Designing a nanobody against an Actinomycetota nucleotidyltransferase

The target is a nucleotidyltransferase from Actinomycetota: MSRPRRILEPKSVRVSADAGGCPRQVAGHPIDAVRESWLVEDRWWTEAPLRRRYWEVVTDDGRDLVVFRDLEAGGWYRQRA

The starting nanobody, numbered sequentially rather than by an antibody scheme, is: DVQLVESGGGLVHPGGSLRLSCAASGRISRIVDMGWFRQAPGKDREFVAAILWIGGSTYYADSVQGRFTISRDNDKNSVYLQMNSLKPEDTAVYYCAAQAHLPGYGDSPGTVYWGRGTQVTVSS

Every structure and binding outcome here is a computer model's prediction, not a measurement.

The first mutant combines G55T in CDR2 with P109I in CDR3, and ranks about the same as the starting design, which remains the reference. Threonine rests against target Q79, which glycine only grazed. Isoleucine keeps proline's contact with target L39 and trades E41 for R51. The contacts are rearranged with no evident net gain.

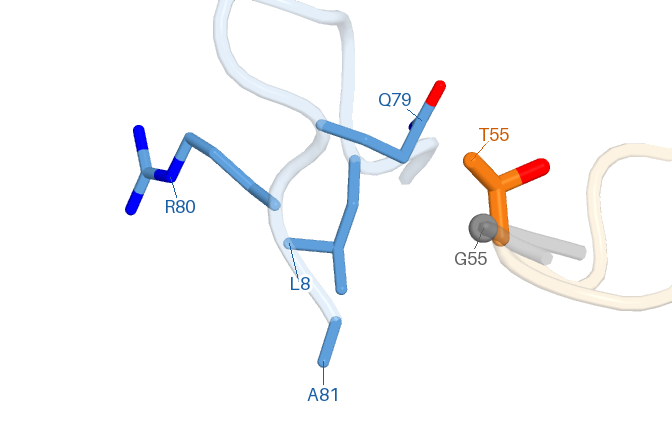
G55T beside target L8, Q79, R80 and A81, with the old side chain gray, the new one orange and target residues blue. These views use one predicted model apiece and draw its polar contacts as dashes; some don't hold up in repeat predictions, and the text doesn't count them.

With I54T in CDR2 and G106Y in CDR3, predicted binding is reduced. In the reference, I54 lies against target Q79 and G106 brushes target S37. The model cannot place the mutant reliably, so lost hydrophobic surface at 54 and excess bulk at 106 are both only possibilities.

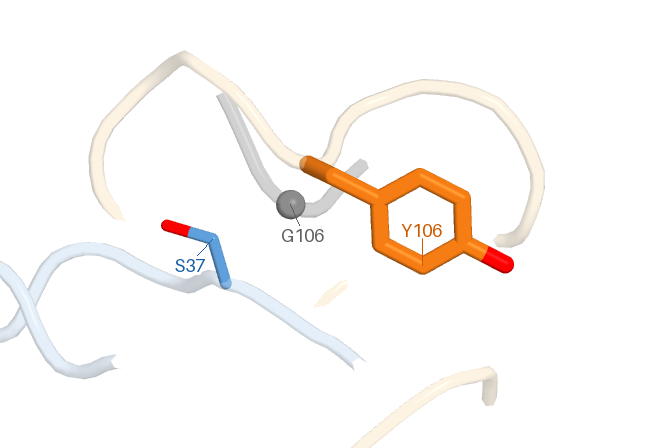
G106Y beside target S37.

Pairing D33P in CDR1 with V112I in CDR3 ranks worse. Both original residues meet target W44, D33 through a hydrogen bond and V112 through nonpolar contact. Proline lacks aspartate's polar group and constrains the backbone, while isoleucine needs more room than valine. Without a dependable structure, neither can be singled out.

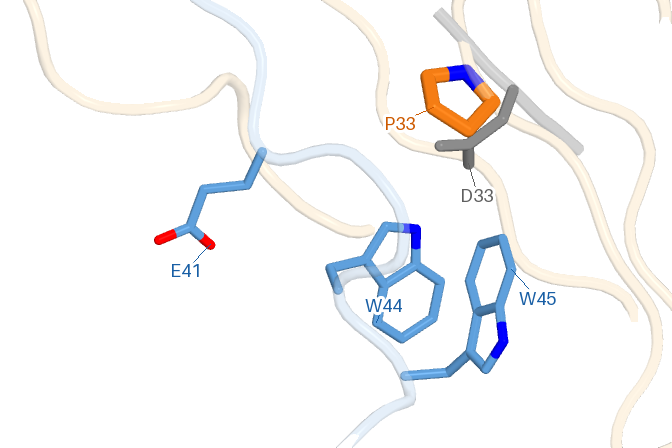
D33P, overlaid on the reference pose, with target E41, W44 and W45.

The CDR2 changes A50V and I54H make the nanobody far less likely to bind, by the model. A50 sits against target W45, and I54 against target Q79. No convincing complex emerges, but valine may crowd the tryptophan, or the polar histidine ring may fit poorly where an aliphatic chain was.

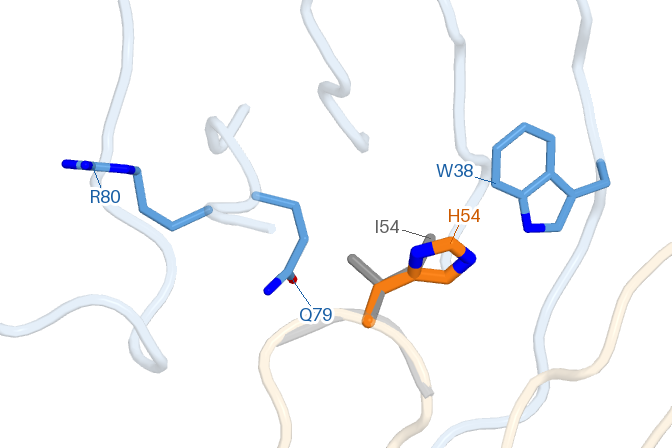
I54H, overlaid on the reference pose, with target W38, Q79 and R80.

S108I, alone in CDR3, ranks worse. The serine makes only glancing contact with target L39, and the mutant's placement is uncertain. The contacts do not explain why isoleucine is unfavorable in this background.

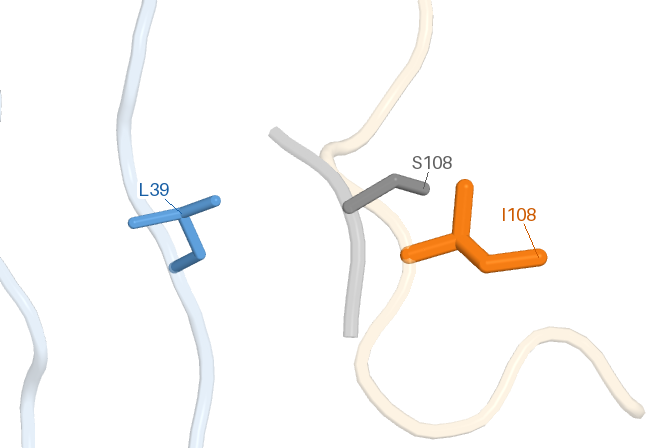
S108I beside target L39.

Predicted binding falls sharply with Q99R and S108F, both in CDR3. Q99 hydrogen-bonds to the backbone of target E41 and lies against W44, whereas S108 is peripheral. The mutant has no reliable pose. Arginine, longer and charged, may be unable to reproduce glutamine's geometry, although the phenylalanine could also contribute.

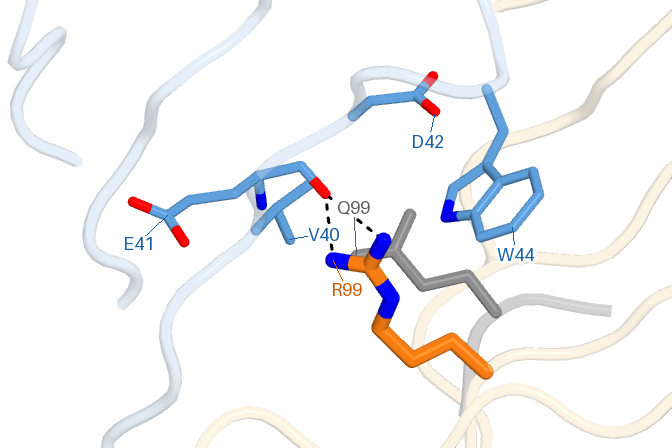
Q99R with target V40, E41, D42 and W44.

On its own, G55I in CDR2 reduces predicted binding. The glycine skims target I7, L8, Q79, R80 and A81, and the model finds no clear placement once it becomes isoleucine. Since threonine was tolerated here alongside P109I, the site may accept a modest side chain but not a larger, wholly nonpolar one.

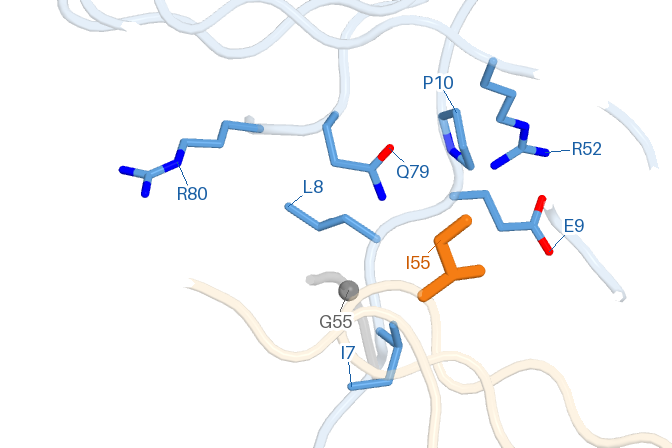
G55I among target I7, L8, E9, P10, R52, Q79 and R80.

The mutant with D33I in CDR1 and G106Q in CDR3 ranks better and becomes the reference. Position 33 gives up its hydrogen bond to target W44 and instead nestles against D42 and W45. Plausibly, a nonpolar chain suits the tryptophan and removes a negative charge from beside the target's aspartate. Q106 now lies against target W38 and forms a backbone-to-backbone hydrogen bond with L39.

Elsewhere in the binder, I54 gains contact with target Y54 and V66, Y59 gains a hydrogen bond to target D42, and R30 loses its salt bridge to target E56. The improvement belongs to the pair of changes, and both are carried forward.

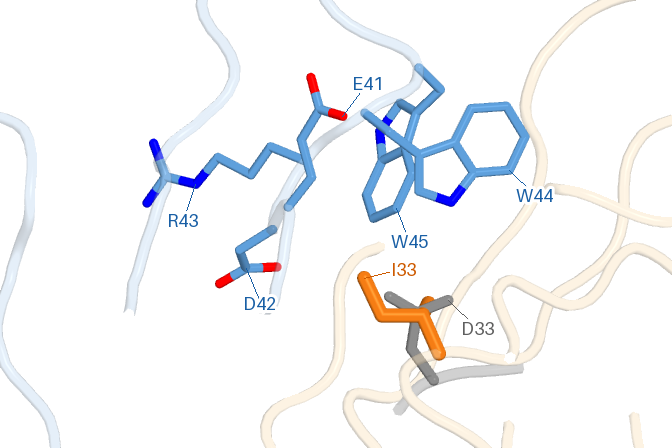
D33I with target E41, D42, R43, W44 and W45.

Q106L in CDR3 leaves predicted binding essentially unchanged, and the reference keeps glutamine. Leucine still touches target W38 and adds E36, but the backbone hydrogen bond to target L39 is gone. The extra packing may offset that loss.

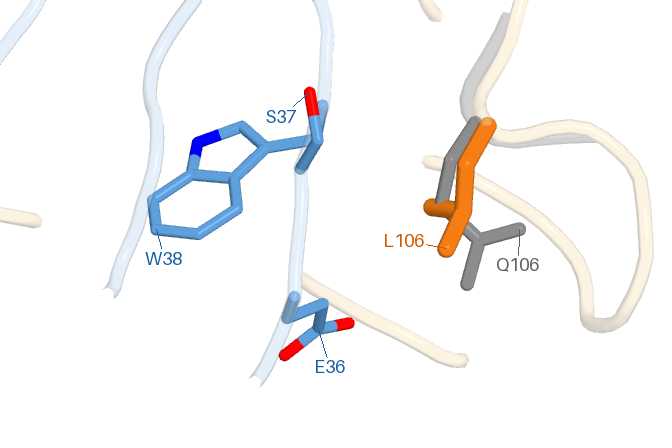
Q106L with target E36, S37 and W38.

Y59R in CDR2, together with S108T in CDR3, ranks far worse. Y59 hydrogen-bonds to target D42 and spreads over D42, R43 and W45, while S108 hardly reaches target L39. Losing the tyrosine and putting a positive charge near target R43 seems the likelier cause, but the changes are not separated and the mutant's pose is unresolved.

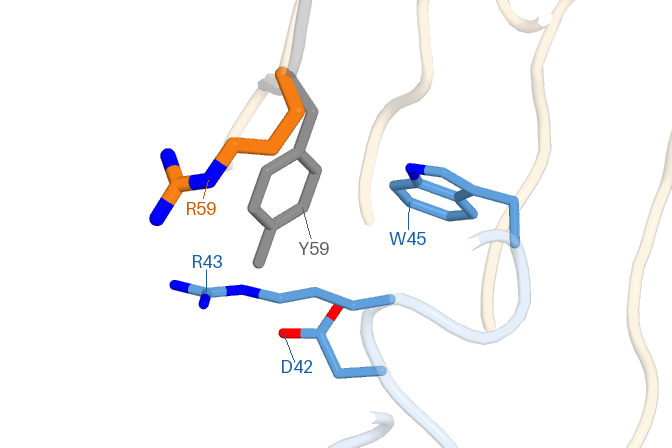
Y59R, overlaid on the reference pose, with target D42, R43 and W45.

By the model, the single CDR3 change Q99F makes binding far less likely. Glutamine fits against target E41 and W44 and hydrogen-bonds to the E41 backbone. Phenylalanine's ring cannot make that bond, and no trustworthy complex results. The position appears to need glutamine's particular shape and polar tip, even beside a tryptophan.

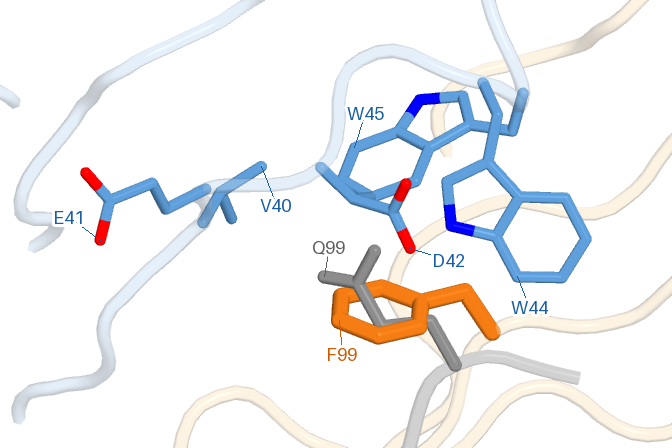
Q99F with target V40, E41, D42, W44 and W45.

S108I is tried again, now alongside I33 and Q106, and predicted binding improves, making this mutant the reference. Like serine, isoleucine only grazes target L39. The gains are elsewhere in CDR3: H101 settles against target L39, and Q106 hydrogen-bonds to target E36 and the S37 backbone. Isoleucine may shape the loop in a way that pays off once glutamine occupies 106. The same change ranked worse in the starting design, so its value depends on the surrounding sequence.

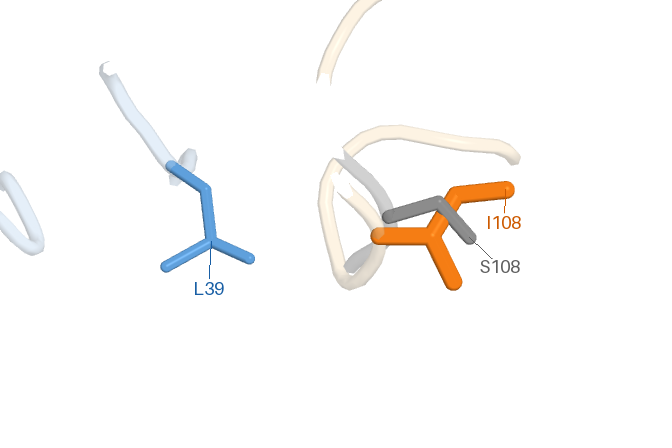
S108I next to target L39.

Combining the CDR1 reversion I33D with H101S in CDR3 greatly reduces predicted binding. Aspartate regains the hydrogen bond to target W44 and still touches W45, but no longer rests on D42. Serine makes no lasting contact, where histidine both touched target L39 and bonded to its backbone. The nanobody shifts, I54 leaves target Y54 and V66, and Y59 loses its hydrogen bond to target D42. The losses thus extend to a loop that was not changed.

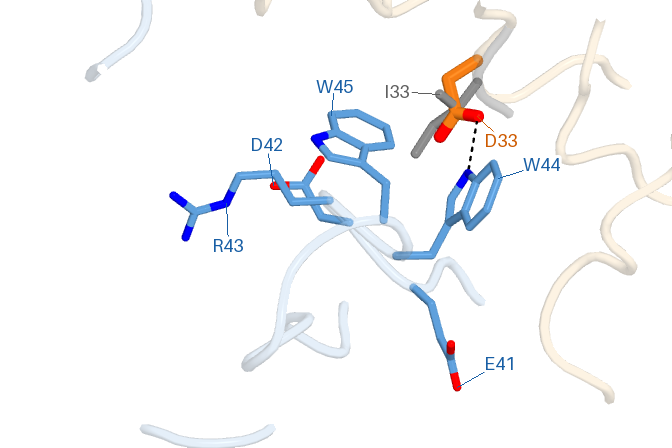
I33D with target E41, D42, R43, W44 and W45.

A mutant carrying Y59R in CDR2 and D107R in CDR3 ranks far worse. It removes the tyrosine that covers target D42, R43 and W45, and reverses the charge that forms a salt bridge with target R53. Each new arginine could be repelled by one on the target, though the model offers no firm structure to confirm this.

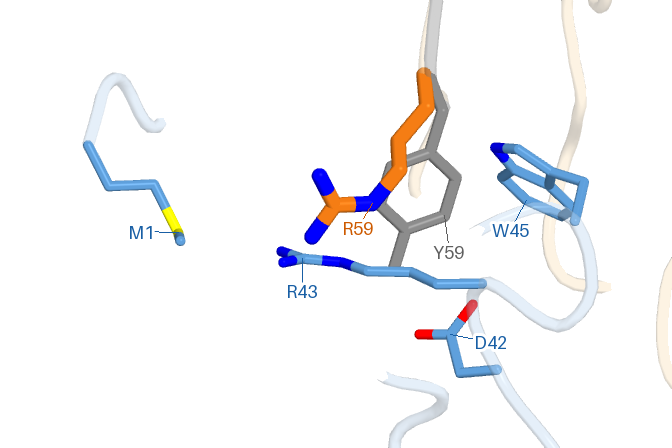
Y59R, overlaid on the reference pose, with target M1, D42, R43 and W45.

With I54F in CDR2 and D107G in CDR3, predicted binding is much reduced. Phenylalanine keeps target V66 and Q79 but exchanges W38 and Y54 for R80 and A81. Glycine forfeits the salt bridge to target R53. Although P109 gains contact with target L39, I33 parts from target D42, H101 no longer packs against target L39, and Q106 loses its bond to target E36. The larger ring, the missing charge or a looser loop could each contribute.

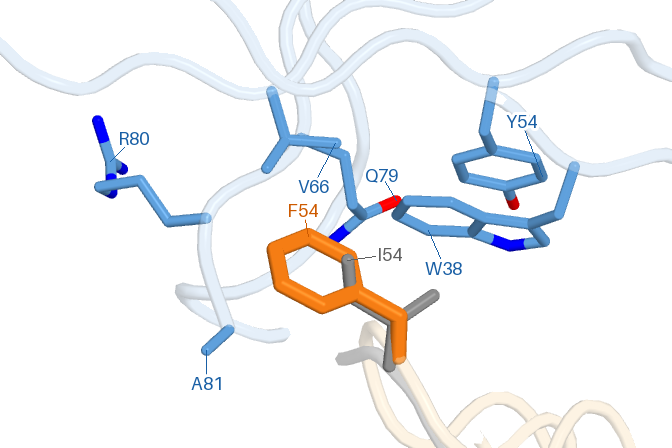
I54F among target W38, Y54, V66, Q79, R80 and A81.

The CDR2 pair I54V and S57I ranks better, and both changes enter the reference. Valine only brushes target W38, Y54, V66 and Q79, which isoleucine contacted more fully. I57 lightly reaches target L8 and P10, where serine had no stable partner. In CDR3, H101 gains contact with target W38, and P109 with target L39. The light local contacts hardly explain the gain, so the pair may instead let the nanobody seat better as a whole.

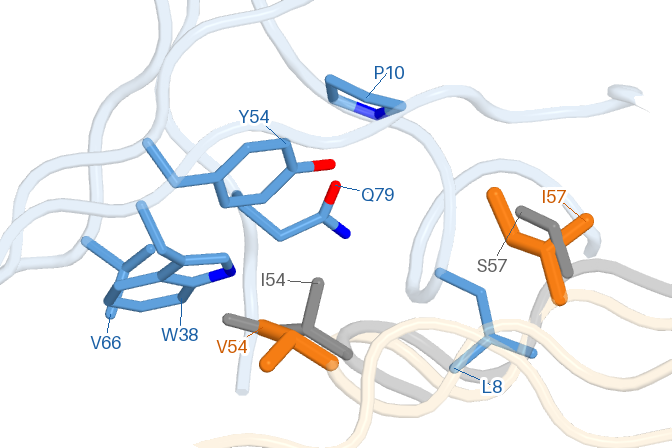
I54V and S57I with target L8, P10, W38, Y54, V66 and Q79.

V32T in CDR1 and Q99T in CDR3 leave the nanobody far less likely to bind, by the model. V32 makes a hydrophobic contact with target V40, and Q99 reaches the target's E41 backbone. Threonine adds polarity at the first site and is probably too short at the second, but the mutant cannot be positioned with confidence.

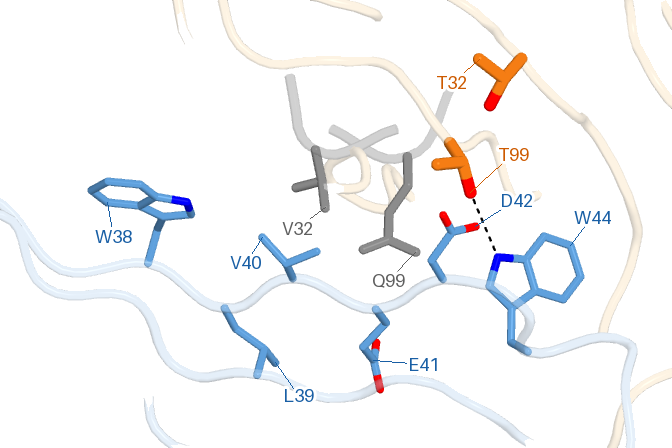
Q99T and V32T with target W38, L39, V40, E41, D42 and W44.

Together, Q99R and Q106Y in CDR3 rank far worse. In the reference, Q99 engages target E41 and W44, while Q106 lies against target W38 and hydrogen-bonds to E36 and the backbones of S37 and L39. No settled pose is found, and the bulkier replacements probably disrupt this run of hydrogen bonds.

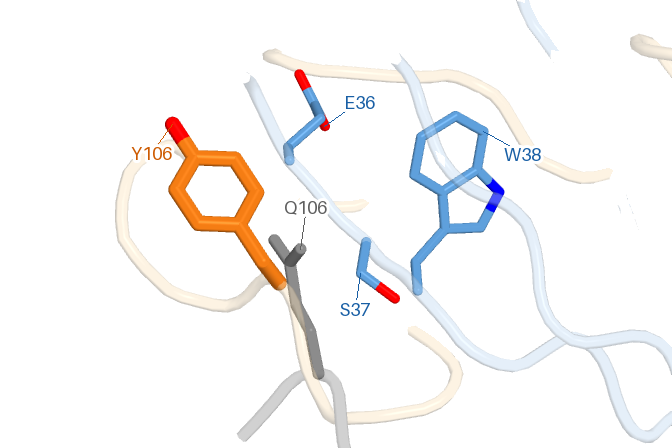
Q106Y with target E36, S37 and W38.

The best design overall carries D33I, I54V, S57I, G106Q and S108I. It ranks far better than the start, and its predicted interface is moderately confident.

Its sequence is: DVQLVESGGGLVHPGGSLRLSCAASGRISRIVIMGWFRQAPGKDREFVAAILWVGGITYYADSVQGRFTISRDNDKNSVYLQMNSLKPEDTAVYYCAAQAHLPGYQDIPGTVYWGRGTQVTVSS

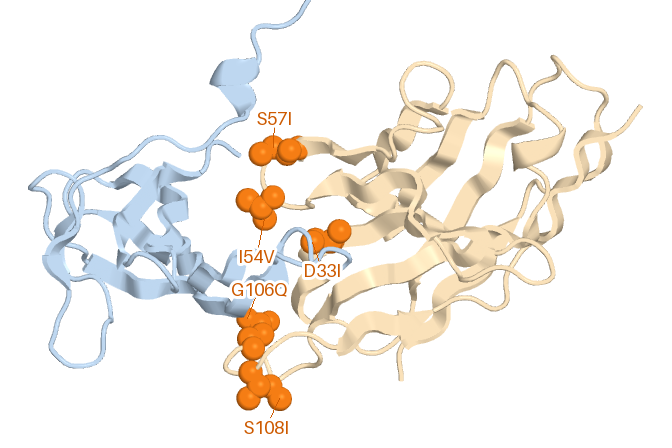
The whole final complex, with the target pale blue, the binder pale orange and the side chains that differ from the start as orange spheres.

The predictions favor a binder that surrounds the target's loop tryptophans with nonpolar surface. Binder F37, A97, V112 and W114 meet target W44, while binder I33, F37, F47, A50 and Y59 meet target W45. Tyrosine suits position 59 because it offers both a ring and a hydrogen bond to target D42, and the better designs have isoleucine rather than aspartate at 33.

Along the target strand from E36 to E41, the predictions favor polar side chains that reach the backbone: glutamine at 99, histidine at 101 and glutamine at 106, although leucine did about as well at 106 in the one background tested. Binder V32 adds nonpolar contact with target V40. Complementary charges complete the interface, with binder R30 facing target E36 and E56, and binder D107 facing target R53. At the margins, binder V54 and I57 are favored as a pair, and I108 only in the design that already has I33 and Q106.

The clearest changes to avoid are replacements of Q99, since every mutant containing one ranks far worse, and isoleucine at 55. Arginine at 59, tyrosine at 106, an aromatic ring at 54, and loss of H101 or D107 also accompany poorer predicted binding, though each was seen only alongside another change.